Interviewer: The target is a cytochrome b5-like protein from Mytilus: MSATLRRVHQADSCIISPTTEVVNVQTSKYTLTEVADHQDMTSCWIIIENKVYDVTKFLFEHPGGYDILLEHAGRDATCAFEDVGHSRDAIQILQDYCIGDVIKNK

The starting minibinder is: PSEEIREYADQIIRMVKRFIRRLAGDDEDLEEAEREVERRIREAARSGDEEAIIRVARALGKRYKEIFRARASS

Computed backbone of the complex, before any changes:
């Protein structure tokens, strides 16, 4: 059963603990304008489900597999990820690159 | 360099060229920029070291970002 432990993945946290503990290592917050300044291969940030990911290093590690990241660099890529059918596993891998959350109401 | 490094270099070249094309649009220097990217990254690939390829690719991306953004915003 996928939810057997009621283990919570903190929705406002970018950290994935290998244990049951939730550690809030990174709680930095970014405006849409700040994220937009990181819109290319030299510094590439994306937003997925209100979380900000710095995927610059990931692009160089997987140059043929993440064209969608460059197309949506500096912007919200949630819908684009859903449109191409990326699994939750792909988003889980990106958790290592999470740097914080987006500020949507400010 | 190994086939893996050559294939990696080709993938990196494609990524950098795609980025530069989006910045340059109709800029007359686009073709020369693309040739330089290919040449420089293939030269770096001779070392067989992926990190060398990454360093060159990052430098080229930053350089052409500065060049083409300055022209596009005028």
């Amino acid at each position: 059963m996928s939810a057997t432990l009621r283990r919570v993945h903190q929705a406002d946290s970018c950290i994935i603990s290998p244990t049951t503990e939730v550690v809030n290592v990174q709680t930095s917050k970014y405006t849409l304008t700040e994220v937009a300044d990181h819109q290319d291969m030299t510094s590439c940030w994306i937003i997925i489900e209100n979380k900000v990911y710095d995927v610059t290093k990931f692009l160089f590690e997987h140059p043929g597999g993440y064209d969608i990241l460059l197309e949506h660099a500096g912007r919200d890529a949630t819908c684009a990820f859903e449109d191409v059918g990326h699994s939750r596993d792909a988003i889980q891998i990106l958790q290592d690159y999470c740097i914080g959350d987006v500020i949507k109401n400010k | 360099p190994s086939e893996e490094i050559r294939e990696y270099a080709d993938q990196i070249i494609r990524m950098v060229k795609r980025f530069i094309r989006r910045l340059a649009g109709d800029d007359e220097d686009l073709e020369e920029a693309e040739r330089e990217v290919e040449r420089r990254i293939r030269e770096a690939a001779r070392s067989g070291d992926e990190e060398a390829i990454i360093r060159v690719a990052r430098a080229l991306g930053k350089r052409y970002k500065e060049i083409f953004r300055a022209r596009a915003s005028s």

Designer: Every structure and binding outcome here is a computed prediction, and nothing is measured.

Interviewer: The first variant changes the binder's methionine 15 to isoleucine and phenylalanine 19 to serine, both in helix 1. Met15 touches target Phe60 and Leu70, and Phe19 touches target Asp40 and Met41. How would you describe the impact?

Designer: Negligible, most likely, so the parent sequence stays. Ile15 meets target Leu59, Pro63 and Leu70, while Ser19 keeps the old partners and hydrogen-bonds to the Met41 backbone. New contacts may offset the lost ring.

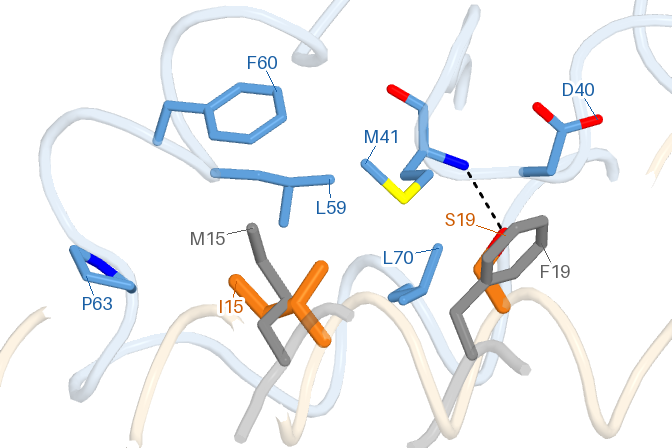
Methionine 15 to isoleucine and phenylalanine 19 to serine near target Met41, Phe60 and Leu70, with old side chains gray, new ones orange and target residues blue. Only one of the repeated predictions is pictured each time, with dashes for its possible hydrogen bonds; the text follows the consensus of the predictions, so the two can differ.

Interviewer: Next come glutamine 11 to phenylalanine and phenylalanine 19 to tryptophan. Gln11, in helix 1, rests against target Pro63. Keep or drop?

Designer: Drop it; predicted binding suffers. No reliable complex emerges. Tryptophan may be too bulky beside target Asp40 and Met41, but this pair cannot establish that.

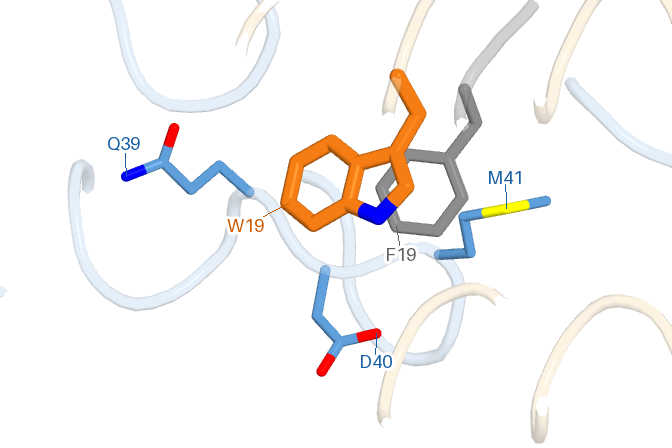
Phenylalanine 19 to tryptophan near target Gln39, Asp40 and Met41.

Interviewer: Now pair glutamine 11 to phenylalanine with lysine 62 to aspartate. Lys62, in helix 3, grazes target Thr42. What happens to binding strength?

Designer: It is predicted to be unaffected, and the parent sequence stays. Phe11 reaches target Pro63 and Tyr66, while Asp62 remains peripheral. Since Phe11 is tolerated here, Trp19 is the likelier problem in the previous variant.

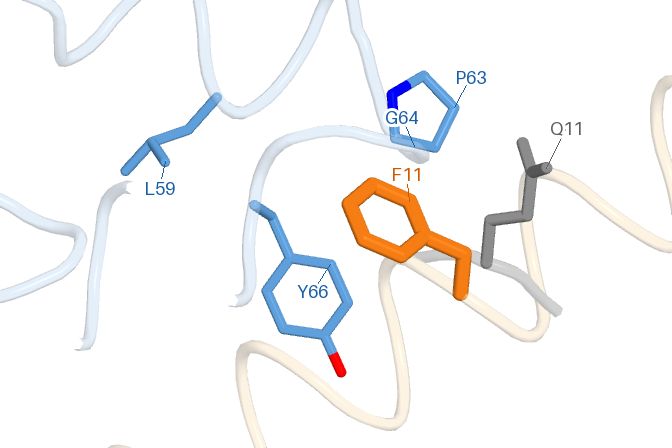
Glutamine 11 to phenylalanine near target Pro63 and Tyr66.

Interviewer: Take alanine 57 to phenylalanine and glycine 61 to tyrosine, in helix 3. Both original residues brush target Met41, with Ala57 also near Phe60 and Gly61 near Thr42. Is this a worse binder?

Designer: Yes, it is predicted to bind worse, with no trustworthy pose. Adding both rings together may overcrowd the space around target Met41.

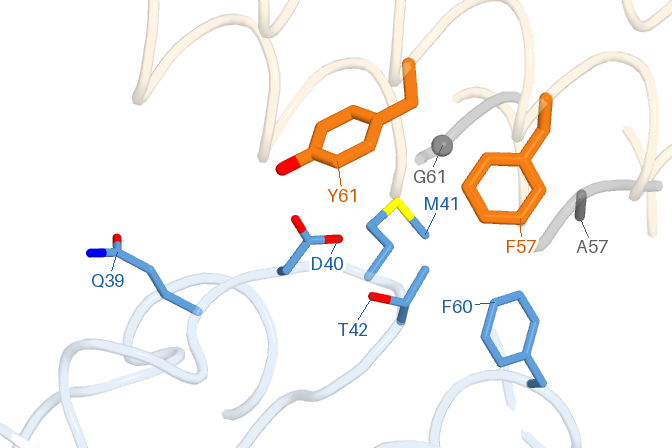
Alanine 57 to phenylalanine and glycine 61 to tyrosine near target Met41, Thr42 and Phe60.

Interviewer: Consider glutamine 11 to arginine, isoleucine 12 to valine and methionine 15 to alanine. Together, the original residues cover target Phe60, Pro63 and Leu70. Gain, loss or no change?

Designer: A large predicted loss, and the binder's placement becomes uncertain. Shortening both Ile12 and Met15 probably leaves that hydrophobic patch poorly covered, though Arg11 could contribute.

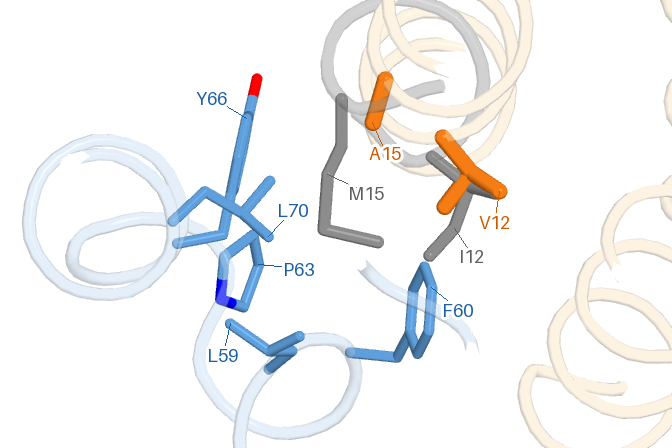
Isoleucine 12 to valine and methionine 15 to alanine near target Phe60, Pro63 and Leu70.

Interviewer: Binder Tyr8, in helix 1, hydrogen-bonds to the target's Phe60 backbone and leans on Pro63. True or false: tyrosine 8 to serine with phenylalanine 19 to asparagine would boost affinity.

Designer: False; predicted affinity goes down, without a dependable pose. Small polar side chains probably cannot replace the surface both rings bury.

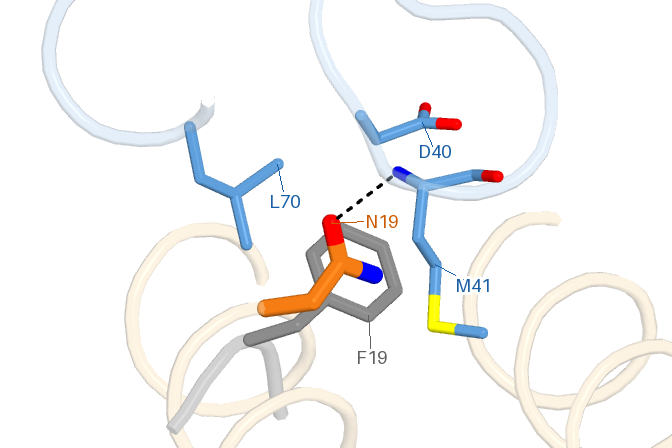
Phenylalanine 19 to asparagine near target Asp40, Met41 and Leu70.

Interviewer: Binder Arg18, in helix 1, forms a salt bridge with target Asp67, and Gly61 makes only glancing contact. What is the impact of arginine 18 to tyrosine with glycine 61 to phenylalanine?

Designer: Strongly positive, most likely, and this becomes the parent sequence. Tyr18 lies against target Leu70 and hydrogen-bonds to its backbone. Phe61 covers the target's Asp40, Met41 and Thr42 loop, apparently filling space that glycine leaves empty. Binder Phe19 also gains target Leu70 and Ala73. The mutations arrive together, so neither gets sole credit.

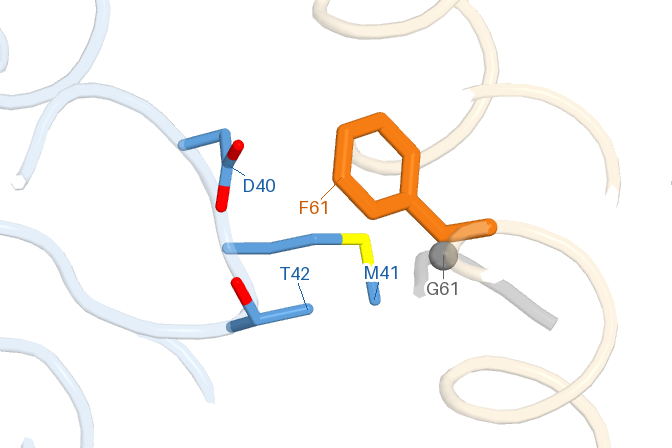
Glycine 61 to phenylalanine near target Asp40, Met41 and Thr42.

Interviewer: Next are glutamine 11 to glycine, arginine 22 to lysine and arginine 58 to methionine. Gln11 touches target Pro63, Arg22 hydrogen-bonds to target Gln39, and Arg58, in helix 3, lies against target Phe60. Keep or drop?

Designer: Keep it; predicted binding improves, and all three mutations enter the parent sequence. Met58 contacts target Thr42 and Phe60, plausibly suiting that ring's surroundings better than a charged residue. Gly11 and Lys22 hardly touch the target, but binder Arg14 gains a hydrogen bond to the target's Gly64 backbone.

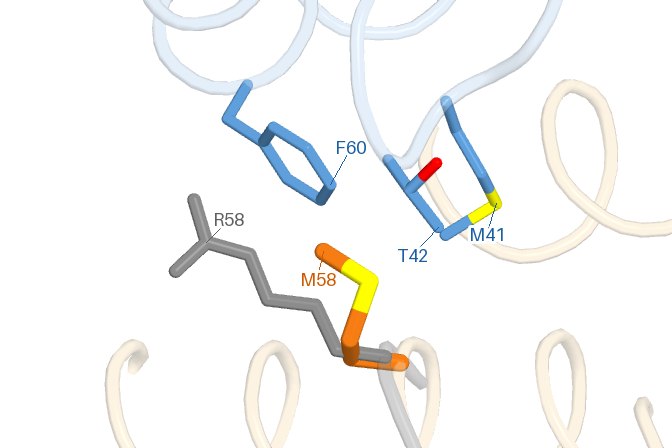
Arginine 58 to methionine near target Met41, Thr42 and Phe60.

Interviewer: Try valine 16 to asparagine, isoleucine 54 to lysine and lysine 62 to arginine. The original residues contact target Met41, Phe60 and Thr42, respectively. What happens to binding strength?

Designer: It decreases in the prediction, so the parent sequence stays. Asn16 and Lys54 keep the same partners, while Arg62 only skims Thr42. Holding polar groups against hydrophobic side chains probably costs them water without supplying replacement hydrogen bonds.

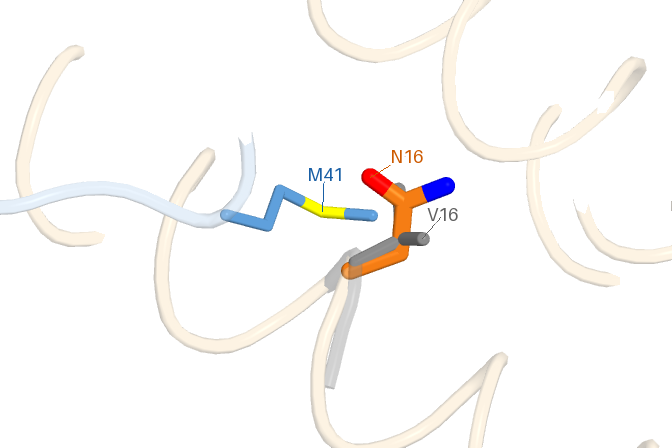
Valine 16 to asparagine near target Met41.

Interviewer: Binder Phe19 now spans target Asp40, Met41, Leu70 and Ala73, while binder Arg63 has no lasting target contact. Is the binder worse after phenylalanine 19 to asparagine and arginine 63 to glutamate?

Designer: Yes, it is expected to bind worse. Asn19 hydrogen-bonds to the Met41 backbone but loses Leu70 and Ala73, and Glu63 stays off the interface. The Arg14 bond to target Gly64 also disappears.

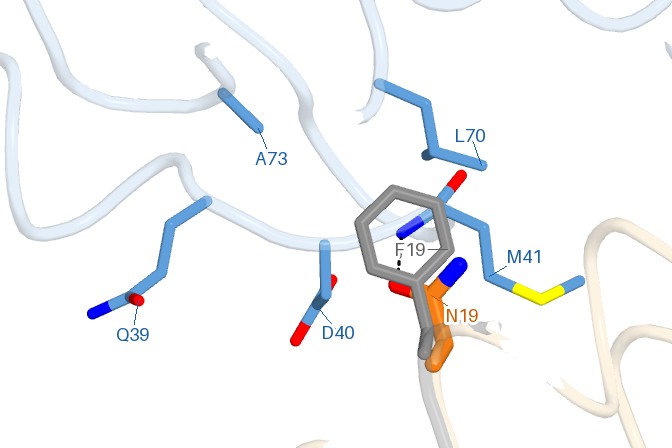
Phenylalanine 19 to asparagine near target Asp40, Met41, Leu70 and Ala73.

Interviewer: Now combine phenylalanine 19 to asparagine with alanine 52 to valine, at a helix 3 position without steady target contact. Gain, loss or no change?

Designer: A predicted loss. Val52 stays clear of the target, and Asn19 again gives up Leu70 and Ala73. The repeat points to position 19. Its ring now bridges more of the target than at the start, which may explain why serine is tolerated in the first variant.

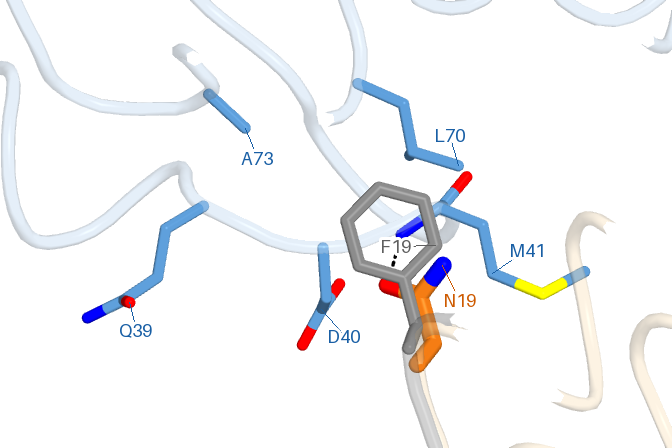
Phenylalanine 19 to asparagine beside target Met41, Leu70 and Ala73.

Interviewer: Binder Tyr18 now rests on target Leu70 and Glu71, and Phe61 covers the target's Met41 loop. True or false: tyrosine 18 to histidine with phenylalanine 61 to valine would boost affinity.

Designer: False; predicted affinity drops sharply. His18 keeps both partners and hydrogen-bonds to the Leu70 backbone, but Val61 reaches only Met41. Binder Met15 also loses target Phe60. I suspect valine is too short to cover the loop.

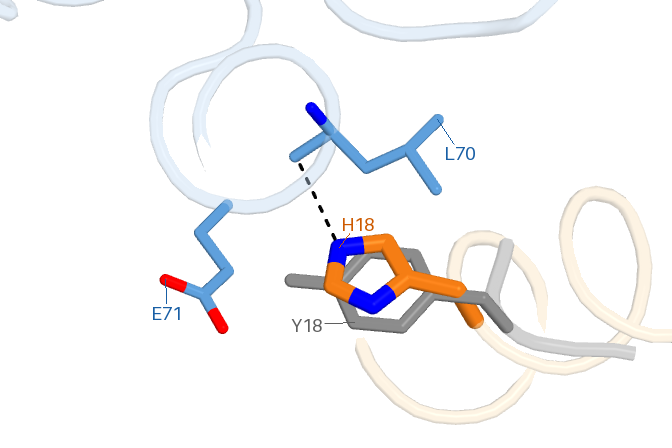
Tyrosine 18 to histidine near target Leu70 and Glu71.

Interviewer: Take phenylalanine 19 to serine, phenylalanine 61 to tyrosine and lysine 62 to leucine. Both rings touch target Asp40 and Met41, and Lys62 touches Thr42. How would you describe the impact?

Designer: Negative, most likely. Tyr61 retains the loop contacts and adds a hydrogen bond to Asp40, and Leu62 keeps Thr42. Ser19, however, holds only Met41, and binder Arg14 loses its links to target Gly64 and Asp67. Those losses probably outweigh the additions.

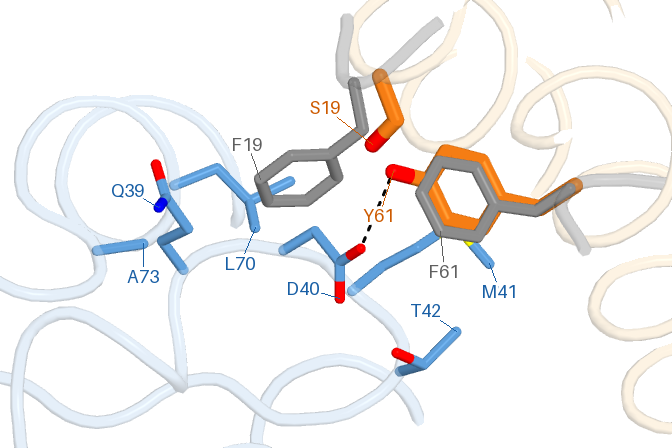
Phenylalanine 19 to serine and phenylalanine 61 to tyrosine near target Asp40, Met41, Thr42 and Leu70.

Interviewer: Next come glycine 11 to phenylalanine, tyrosine 18 to valine and phenylalanine 61 to leucine. Gly11 brushes target Pro63 and Gly64, while the rings cover Leu70 and the Met41 loop. Keep or drop?

Designer: Drop it; predicted binding suffers badly, and no convincing pose remains. Phe11 is tolerated in an earlier variant, so removing both rings seems the likelier cause.

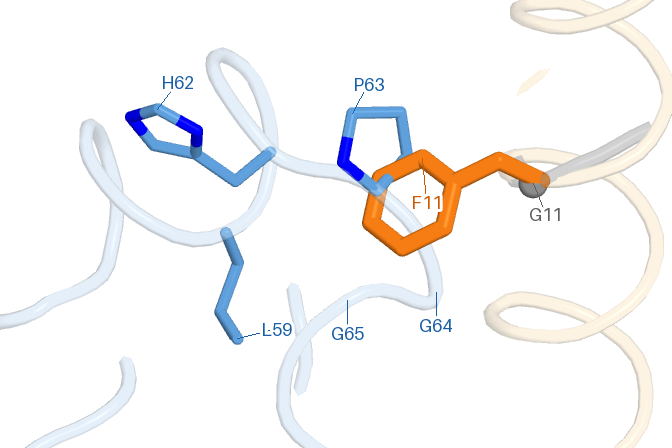
Glycine 11 to phenylalanine, with the variant overlaid on the parent's pose, near target Pro63 and Gly64.

Interviewer: Binder Ile12 sits against target Phe60 and Pro63, and Phe19 bridges Met41 and Leu70. What do isoleucine 12 to threonine and phenylalanine 19 to methionine do to binding strength?

Designer: Predicted strength decreases greatly. Thr12 loses Phe60 and scarcely reaches Pro63, Met19 keeps only Asp40 and Leu70, and Arg14 again loses its polar links. Both positions seem to need a close hydrophobic fit.

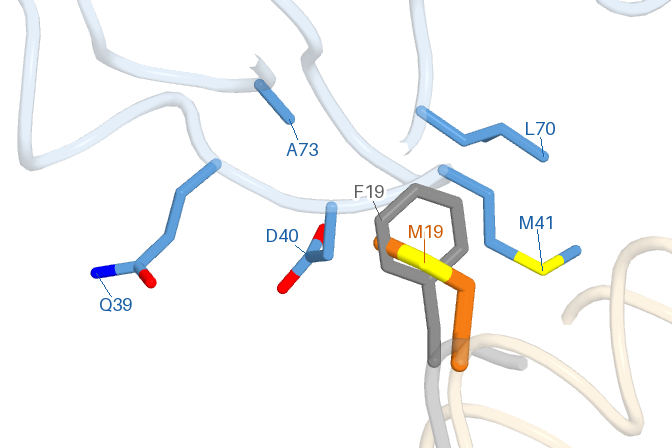
Phenylalanine 19 to methionine near target Asp40, Met41, Leu70 and Ala73.

Interviewer: Consider lysine 22 to tyrosine, methionine 58 to phenylalanine and phenylalanine 61 to leucine. Lys22 grazes target Gln39, Met58 contacts Thr42 and Phe60, and Phe61 covers the Met41 loop. Is this binder worse?

Designer: Yes, far worse in the prediction, with no reliable placement. Rings added elsewhere apparently cannot substitute for Phe61, and they may cause crowding of their own.

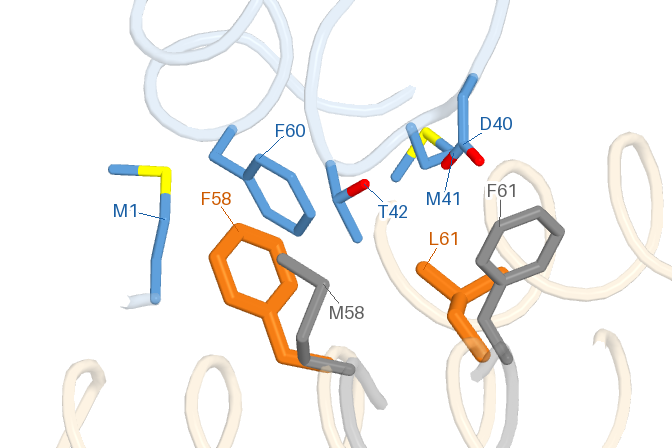
Methionine 58 to phenylalanine and phenylalanine 61 to leucine near target Met41, Thr42 and Phe60.

Interviewer: What about tyrosine 18 to phenylalanine and methionine 58 to isoleucine? Tyr18 contacts target Leu70 and Glu71, and Met58 contacts Thr42 and Phe60. Gain, loss or no change?

Designer: No predicted change, so the parent sequence stays. Phe18 keeps both partners, suggesting the hydroxyl is dispensable. Ile58 gives up Thr42 but retains Phe60, which may be the contact that matters.

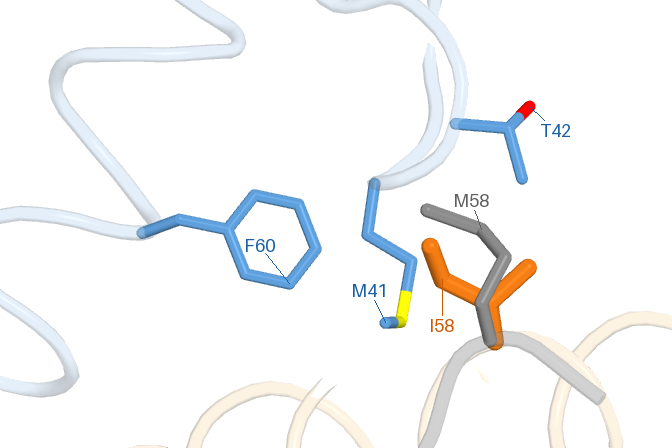
Methionine 58 to isoleucine near target Met41, Thr42 and Phe60.

Interviewer: Binder Gly11 skims target Pro63, Tyr18 covers Leu70, and Phe61 covers the Met41 loop. True or false: glycine 11 to glutamine, tyrosine 18 to arginine and phenylalanine 61 to glycine would boost affinity.

Designer: False; predicted affinity falls steeply. Gln11 regains Pro63 and Arg18 regains its salt bridge to target Asp67, but Gly61 hardly reaches the loop, and Arg14 loses Gly64 and Asp67. The restored contacts seem a poor trade for the rings.

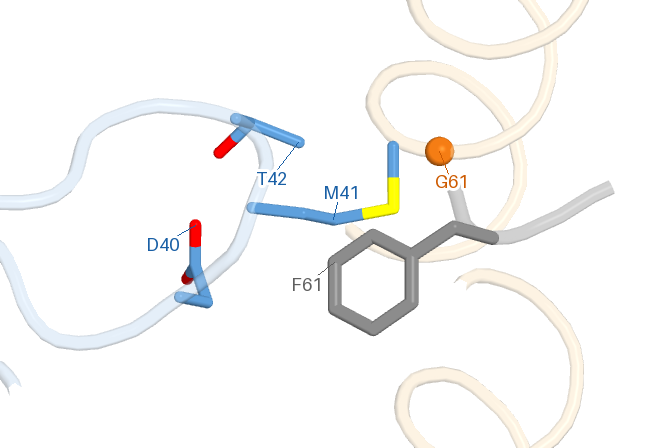
Phenylalanine 61 to glycine near target Asp40, Met41 and Thr42.

Interviewer: Which design comes out best overall?

Designer: The one carrying Gly11, Tyr18, Lys22, Met58 and Phe61, predicted to bind far better than the start, with a confidently modelled interface: PSEEIREYADGIIRMVKYFIRKLAGDDEDLEEAEREVERRIREAARSGDEEAIIRVAMALFKRYKEIFRARASS

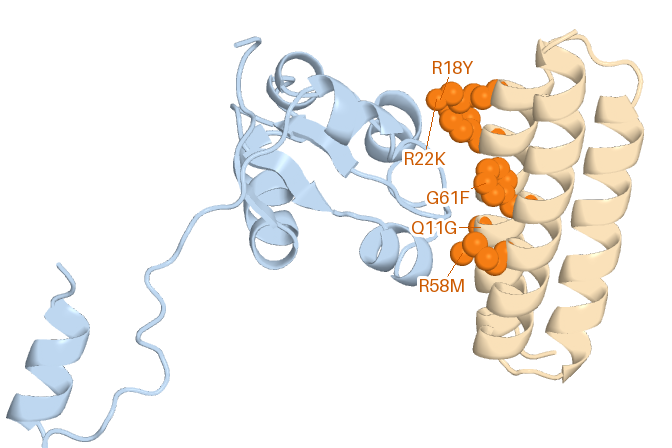
The final complex, with the target pale blue, the binder pale orange and side chains that differ from the start as orange spheres.

Interviewer: What does this target want from a binder?

Designer: The predictions favor hydrophobic coverage from helices 1 and 3. They favor an aromatic ring at binder position 61 over the target's Met41 loop, phenylalanine at 19 bridging Met41 and Leu70, and tyrosine or phenylalanine at 18 against Leu70. Around target Phe60 and Pro63, they favor Tyr8, Ile12, Met15, Ile54 and methionine or isoleucine at 58, with Val16 against Met41. Binder Arg14 and Lys65 supply salt bridges to target Asp67 and Asp40, while positions 11 and 62 appear more permissive.

They disfavor shrinking the hydrophobic side chains, making them polar, or adding bulk indiscriminately, as with Trp19 or paired rings at 57 and 61. Every variant combines mutations, so each single-position preference remains an inference.